The target is the bacterial molybdopterin synthase catalytic subunit.

Target sequence: MTIKICDVAFEPFSEIQTFQNALALNGKFGATSIFIGTMRDFNDGDDVQAMMLEHYDGMTQKQLTKMVTTTKSKWQILDFLIVHRIGEILPNEPIVLVAVWSAHRNEAFEACRYLMEELKANAPFWKLEKLATNQNRWVSKF

Starting minibinder sequence: SIEEEKKELQDALHELEIKAQKAHDELAKIARKRGNKKAEKALNELADIMLEAFMQAYEEIEKMQ

Co-folded model of the target and the binder:
């Protein structure tokens, strides 16, 4: 399965290399499009010390699978990788990795962009930020 | 079938959850911009309640037989 939900820190470039090595595409891909979302130490002018992402795992898996199925129906892609972090996330830690392999660049760009917009719109994560002022605030990922 | 009913309920609940998250985010941004601390506190408490309720509802739907 090319969708991973991680409750510990992951290394995006290692995930990409490991997955690509396992693809065995034999010269079939000509483009790879990659997006990496990273935890910032600020939001809305406040210093953010930590973030907690919460979700119901069964529904998250179903929604991510649906997004990928739709993406494959729209573009001819060779493969994809989605890694999404949950739990407590600290500044500079990766939150999300989306990578798309395709024969040509247009499909890679469009499918990667579509997947990221769908994650932002439809992935059911609740986000709690811990601020430097020792206040907590719920935010959506919108 | 029971699996079809579960899917239908889960899809509807997911749609409701996304709408609730979006509405809450917009309201919270307004309250923060206006400096309304009472509204901010109430909206944070609402988010806690909604998260718990959605998680519980998903779990109960998944257990249906």
């Amino acid at each position: 399965m090319t969708i991973k939900i991680c409750d510990v820190a992951f290394e995006p470039f290692s995930e990409i290399q490991t997955f690509q090595n396992a693809l065995a595409l034999n010269g079939k891909f000509g483009a790879t499009s990659i997006f990496i979302g990273t935890m910032r130490d600020f939001n809305d002018g406040d210093d953010v010390q930590a973030m907690m992402l919460e979700h119901y795992d069964g529904m998250t898996q179903k929604q991510l699978t649906k997004m990928v199925t739709t993406t494959k129906s729209k573009w001819q892609i060779l493969d994809f990788l989605i890694v999404h972090r949950i739990g407590e996330i600290l500044p500079n830690e990766p939150i999300v990795l989306v990578a798309v392999w395709s024969a040509h660049r247009n499909e890679a760009f469009e499918a990667c962009r579509y997947l990221m917009e769908e994650l932002k719109a439809n992935a059911p994560f609740w986000k709690l930020e811990k601020l430097a002022t020792n206040q907590n605030r719920w935010v959506s990922k919108f | 079938s029971i699996e079809e009913e579960k899917k239908e309920l889960q899809d509807a609940l997911h749609e409701l959850e996304i709408k609730a998250q979006k509405a809450h985010d917009e309201l919270a941004k307004i309250a923060r911009k206006r400096g309304n601390k009472k509204a901010e506190k109430a909206l944070n408490e609402l988010a806690d309640i909604m998260l718990e309720a959605f998680m519980q509802a998903y779990e109960e739907i998944e257990k249906m037989q």

Every structure and effect described here comes from a computational prediction of the interface, and none is measured.

## Variant 1: Gln21 to Lys

The starting design, the first parent sequence, has no reliably modelled pose, so its contacts are unknown. Does changing Gln21 to Lys, in the binder's first helix, favour or disfavour binding?

Prediction: It does neither. The pose stays uncertain, and Gln21 is kept.

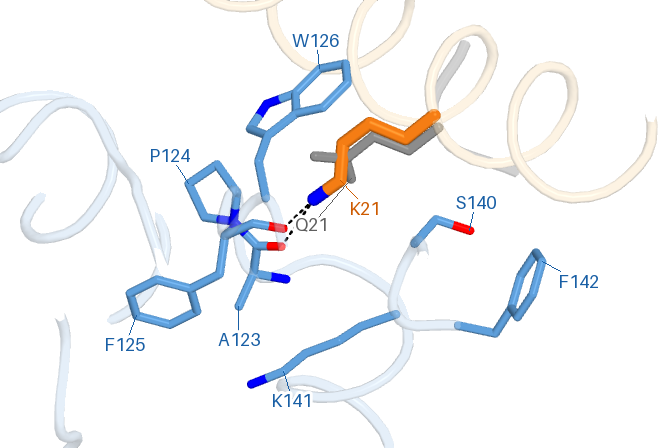
Gln21 (gray) to Lys (orange), with target residues including Phe125, Trp126 and Lys141 in blue. Throughout, dashed lines are the polar contacts of just the one model drawn; the text goes by what most predictions agree on, which may be fewer bonds.

## Variant 2: Gln21 to Leu

At the same position, how does the Gln21 to Leu variant bind compared with the parent sequence?

Prediction: It is expected to bind more weakly and is dropped. Neither design has a dependable pose to explain why.

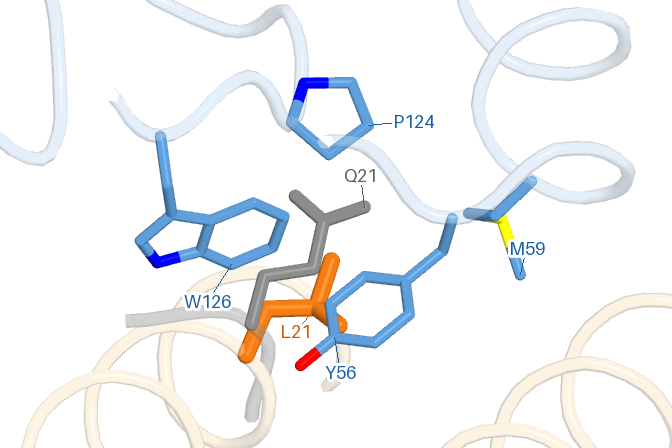
Gln21 to Leu near target Pro124 and Trp126, with the old binder overlaid on the new pose.

## Variant 3: His24 to Tyr

Binder His24 lies a turn further along, its partners also unknown. Does His24 to Tyr make a better binder?

Prediction: No, the two are modelled as on par. The pose remains unresolved, and His24 stays.

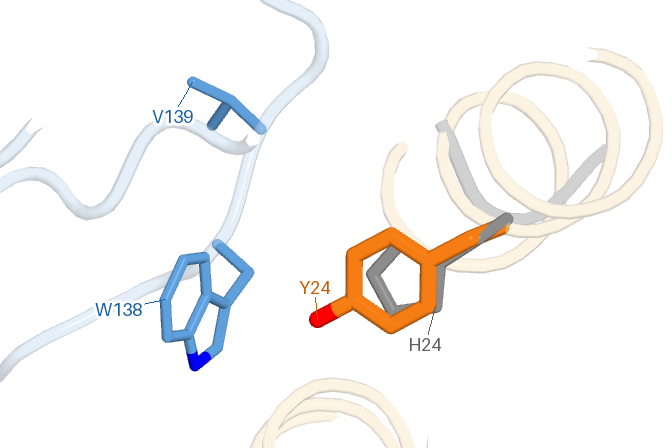
His24 to Tyr, with target Trp138 and Val139.

## Variant 4: Gln10 to Ile

Binder Gln10, early in the first helix, has no assignable contacts. Does Gln10 to Ile favour or disfavour binding?

Prediction: It does neither. The hydrophobic side chain leaves the pose unsettled and is not adopted.

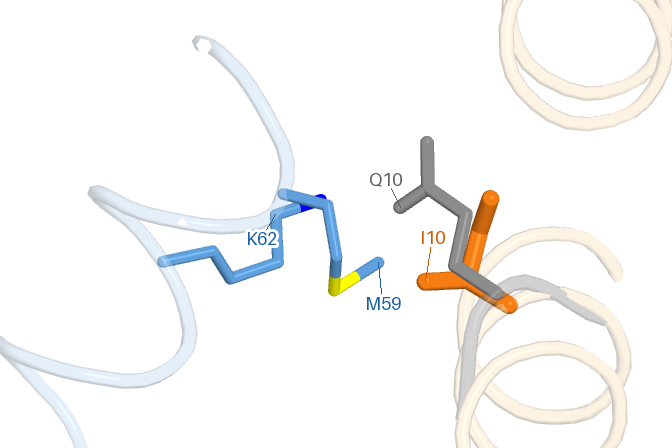
Gln10 to Ile, with target Met59 and Lys62.

## Variant 5: Phe54 to Tyr

Phe54 to Tyr adds a hydroxyl in the binder's second helix, where contacts are equally uncertain. How does this variant compare with the parent sequence?

Prediction: Its computed binding is weaker, so Phe54 stays. Without a trustworthy pose, the cause is unclear.

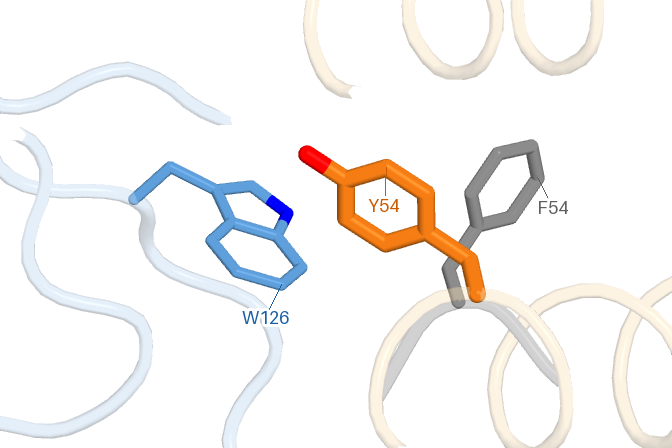
Phe54 to Tyr near target Trp126, with the old binder overlaid on the new pose.

## Variant 6: Ala47 to Gly

Binder Ala47, also in the second helix, has no established partners. Is the Ala47 to Gly variant a better binder?

Prediction: Yes, it is predicted to be better and becomes the parent sequence. A reliable pose emerges, with Gly47 just grazing target Trp126 and Trp138. Glycine usually destabilises a helix, but removing the methyl group may make room for these bulky rings.

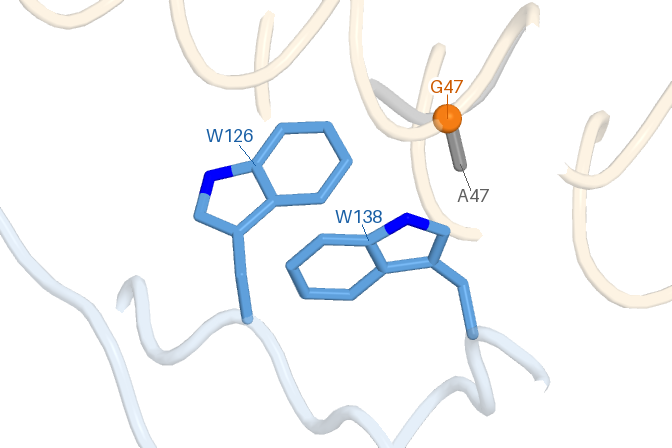
Ala47 to Gly, with target Trp126 and Trp138.

## Variant 7: Gln21 to Met

Binder Gln21 now hydrogen bonds to the backbone of target Phe125 and rests against Trp126. Does Gln21 to Met favour or disfavour binding?

Prediction: It disfavours binding in the model and is dropped. The pose becomes uncertain again. Methionine cannot supply glutamine's hydrogen bond, which may matter in this particular parent sequence.

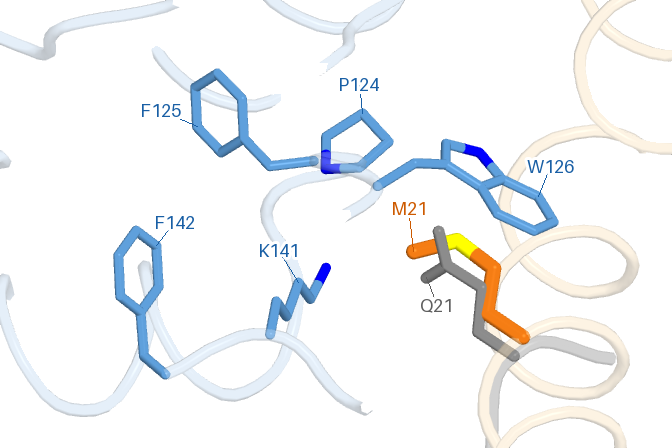
Gln21 to Met, with target Pro124, Phe125 and Trp126.

## Variant 8: Asp25 to Ser

Binder Asp25, in the first helix, lies against target Ser140 and hydrogen bonds to its backbone. How does the Asp25 to Ser variant compare?

Prediction: It is expected to bind more tightly and becomes the parent sequence. Ser25 still touches target Ser140, without the hydrogen bond. A small, neutral side chain may be easier to bury here than a carboxylate.

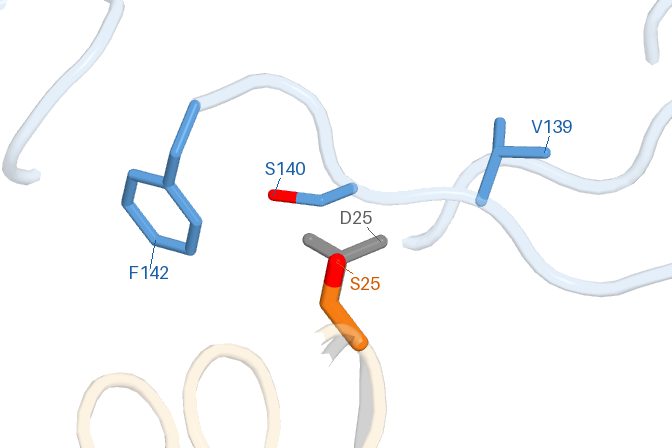
Asp25 to Ser, with target Val139, Ser140 and Phe142.

## Variant 9: Asn44 to Phe

Binder Asn44, in the second helix, hydrogen bonds to the target backbone at Asn136 and Trp138. Does Asn44 to Phe make a better binder?

Prediction: No, it is modelled as far poorer and is discarded. The binder loses its defined pose, probably because the ring adds bulk and cannot replace those hydrogen bonds.

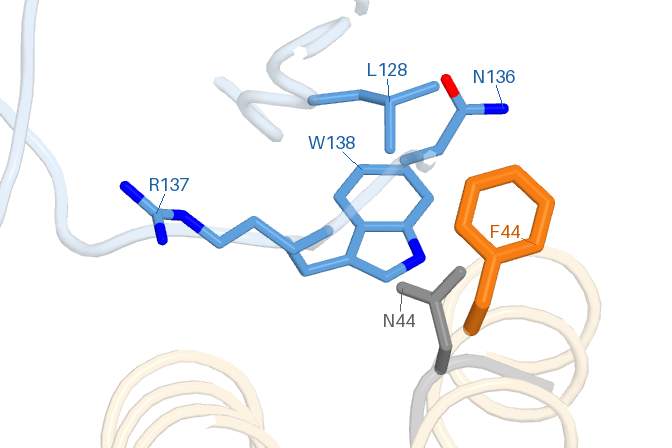
Asn44 to Phe, with target Asn136, Arg137 and Trp138.

## Variant 10: Gln21 to Met, with Ser25

In the parent sequence carrying Ser25, Gln21 still bonds to the target's Phe125 backbone and touches Trp126. Does Gln21 to Met favour or disfavour binding here?

Prediction: It does neither, and Gln21 stays. Met21 nestles against target Pro124, Trp126 and Lys141, which may offset the missing hydrogen bond. The substitution fares worse alongside binder Asp25, so its effect appears to depend on context.

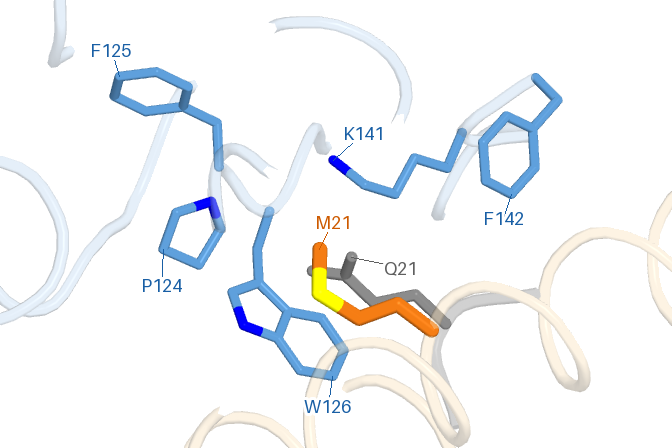
Gln21 to Met, with target Pro124, Trp126 and Lys141.

## Variant 11: Gln21 to His

Gln21 to His puts a ring in place of the binder amide that meets target Phe125 and Trp126. How does this variant compare with the parent sequence?

Prediction: Its computed binding is weaker, and it is dropped. No reliable pose remains. Histidine can hydrogen bond, but its ring may fit less readily than a long, flexible side chain.

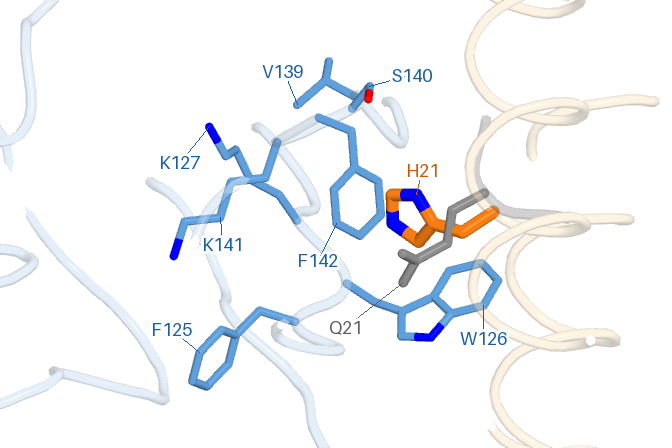
Gln21 to His, with target Phe125, Trp126 and Lys141.

## Variant 12: His14 to Tyr

Binder His14, in the first helix, contacts target Met59, Gln63, Asn122 and Pro124, and hydrogen bonds to the Asn122 backbone. Is the His14 to Tyr variant a better binder?

Prediction: Yes, it is predicted to be far better and becomes the parent sequence. Tyr14 keeps the backbone bond and the packing against target Met59, Gln63 and Pro124. Binder Ile18 gains contact with target Pro124, and binder Gln21 with target Ser140 and Lys141. Meanwhile, binder Gln10 loses its hold on target Met59 and Lys62, and binder Lys22 leaves target Phe142. The larger ring may fill this site better and reseat the helix.

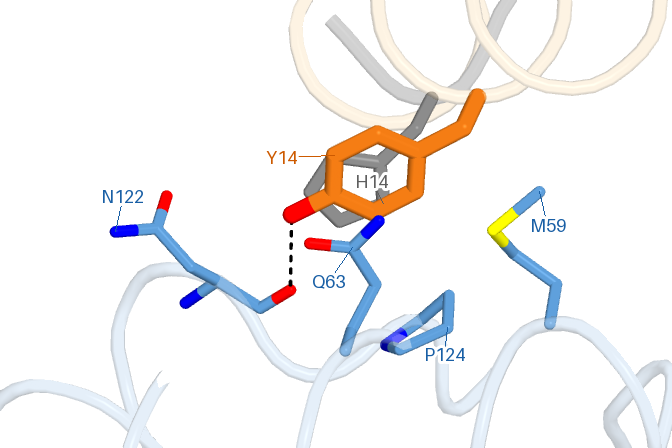
His14 to Tyr, with target Met59, Gln63, Asn122 and Pro124.

## Variant 13: Met50 to Ile

Binder Met50, in the second helix, leans on target Trp126. Does Met50 to Ile favour or disfavour binding?

Prediction: It strongly disfavours modelled binding and is discarded. Ile50 still touches target Trp126, but binder Phe54 no longer does, although binder Asn44 gains a hydrogen bond to the target's Trp138 backbone. Branched isoleucine may disturb packing that flexible methionine allows.

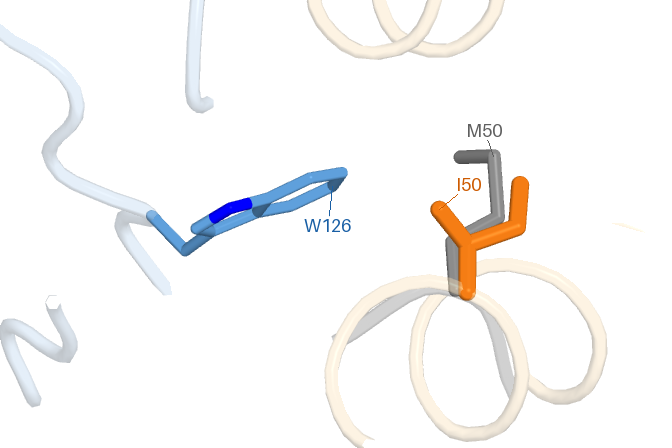
Met50 to Ile, with target Trp126.

## Variant 14: Lys22 to Glu

Binder Lys22, in the first helix, hydrogen bonds to target Asn122 and lies along Lys141. How does the charge-reversed Lys22 to Glu variant compare?

Prediction: It is expected to bind more weakly, so Lys22 stays. Glu22 finds no lasting partner and, among other shifts, binder Arg32 stops packing against target Asp44. The shorter glutamate probably cannot reproduce lysine's reach or hydrogen bond donation.

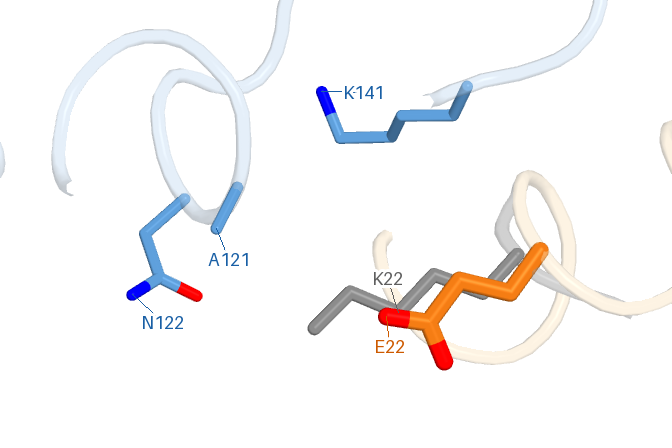
Lys22 to Glu, with target Ala121, Asn122 and Lys141.

## Variant 15: Ser25 to Asp

Binder Ser25 now touches target Lys141 and Phe142 and hydrogen bonds to the Lys141 backbone. Does reverting Ser25 to Asp make a better binder?

Prediction: No, it is modelled as poorer, and Ser25 stays. Asp25 retains only the packing against target Lys141, again suggesting that a carboxylate suits this site less well.

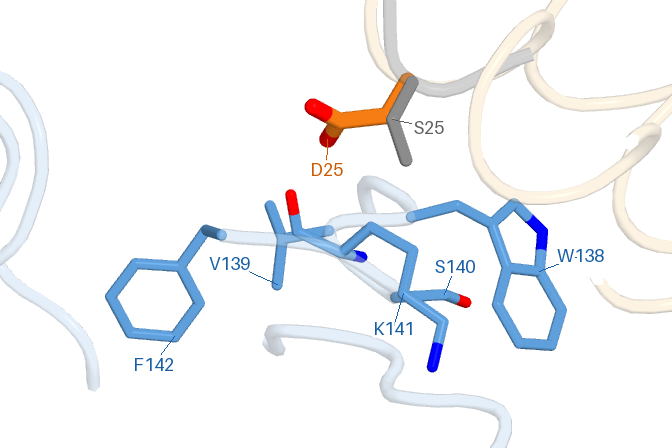
Ser25 to Asp, with target Ser140, Lys141 and Phe142.

## Variant 16: Ser25 to Phe

Ser25 to Phe places an aromatic ring where the binder meets target Lys141 and Phe142. Does it favour or disfavour binding?

Prediction: It strongly disfavours computed binding and is dropped. Phe25 instead meets target Val139 and Ser140, while binder Gln21 and Lys22 lose their packing against target Lys141. The ring likely crowds the end of the target chain.

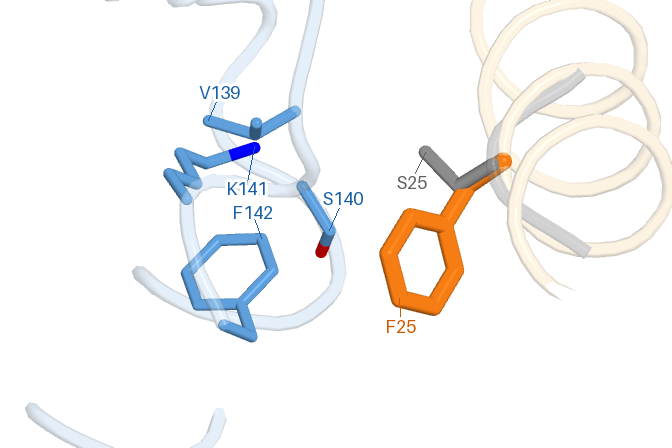
Ser25 to Phe, with target Val139 through Phe142.

## Variant 17: Gln10 to Ala

Binder Gln10 now only brushes target Tyr56 and Met59. How does the Gln10 to Ala variant compare with the parent sequence?

Prediction: It is expected to bind about equally well, and Gln10 stays. Ala10 skims target Met59, suggesting that this position contributes little.

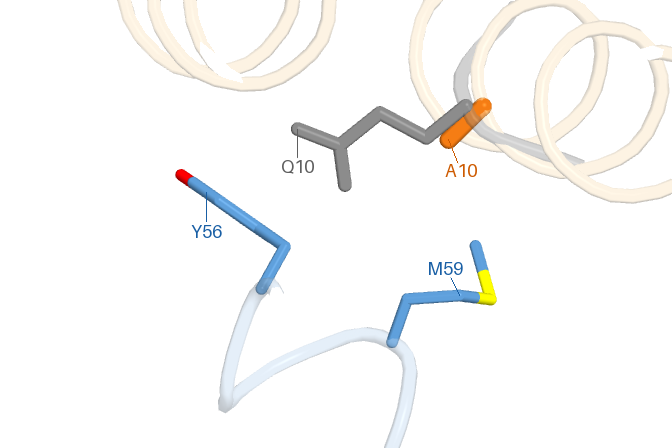
Gln10 to Ala, with target Tyr56 and Met59.

## The resulting design

The best design carries Ala47 to Gly, Asp25 to Ser and His14 to Tyr. It has a confidently modelled interface and is predicted to bind far better than the starting design.

Final sequence: SIEEEKKELQDALYELEIKAQKAHSELAKIARKRGNKKAEKALNELGDIMLEAFMQAYEEIEKMQ

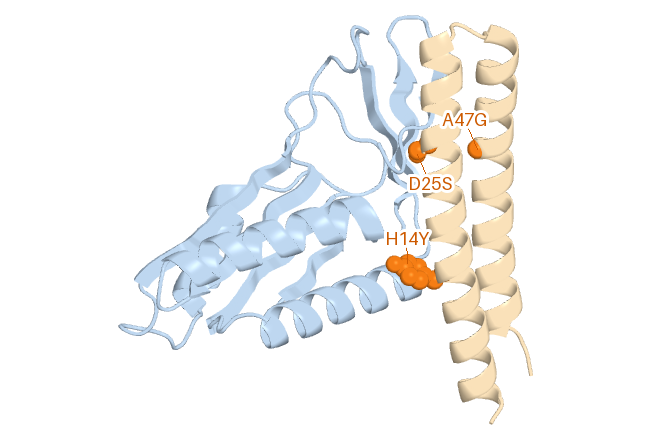
The final complex, with the target pale blue, the binder pale orange and the side chains that differ from the start as orange spheres.

## What this target wants

On the binder's first helix, the predictions favour tyrosine at 14 against target Met59, Gln63 and Pro124, lysine at 22 reaching target Asn122, and a small, neutral serine at 25 beside target Lys141. Binder Gln21 bonds to the target's Phe125 backbone, and no replacement tried surpasses it. Binder position 10 appears tolerant.

On the second helix, they favour a close fit around target Trp126 and Trp138, with minimal bulk at binder position 47, hydrophobic packing from binder Met50, Leu51 and Phe54, and an amide at 44 to bond with the target backbone. Modelled salt bridges also join binder Asp11 to target Lys62 and binder Arg32 to target Asp44 and Asp46, although no substitution tests these two binder positions or Leu51.

The predictions weigh most heavily against phenylalanine at binder positions 25 or 44 and isoleucine at 50. They also disfavour acidic side chains at 22 or 25, leucine or histidine at 21, and tyrosine at 54.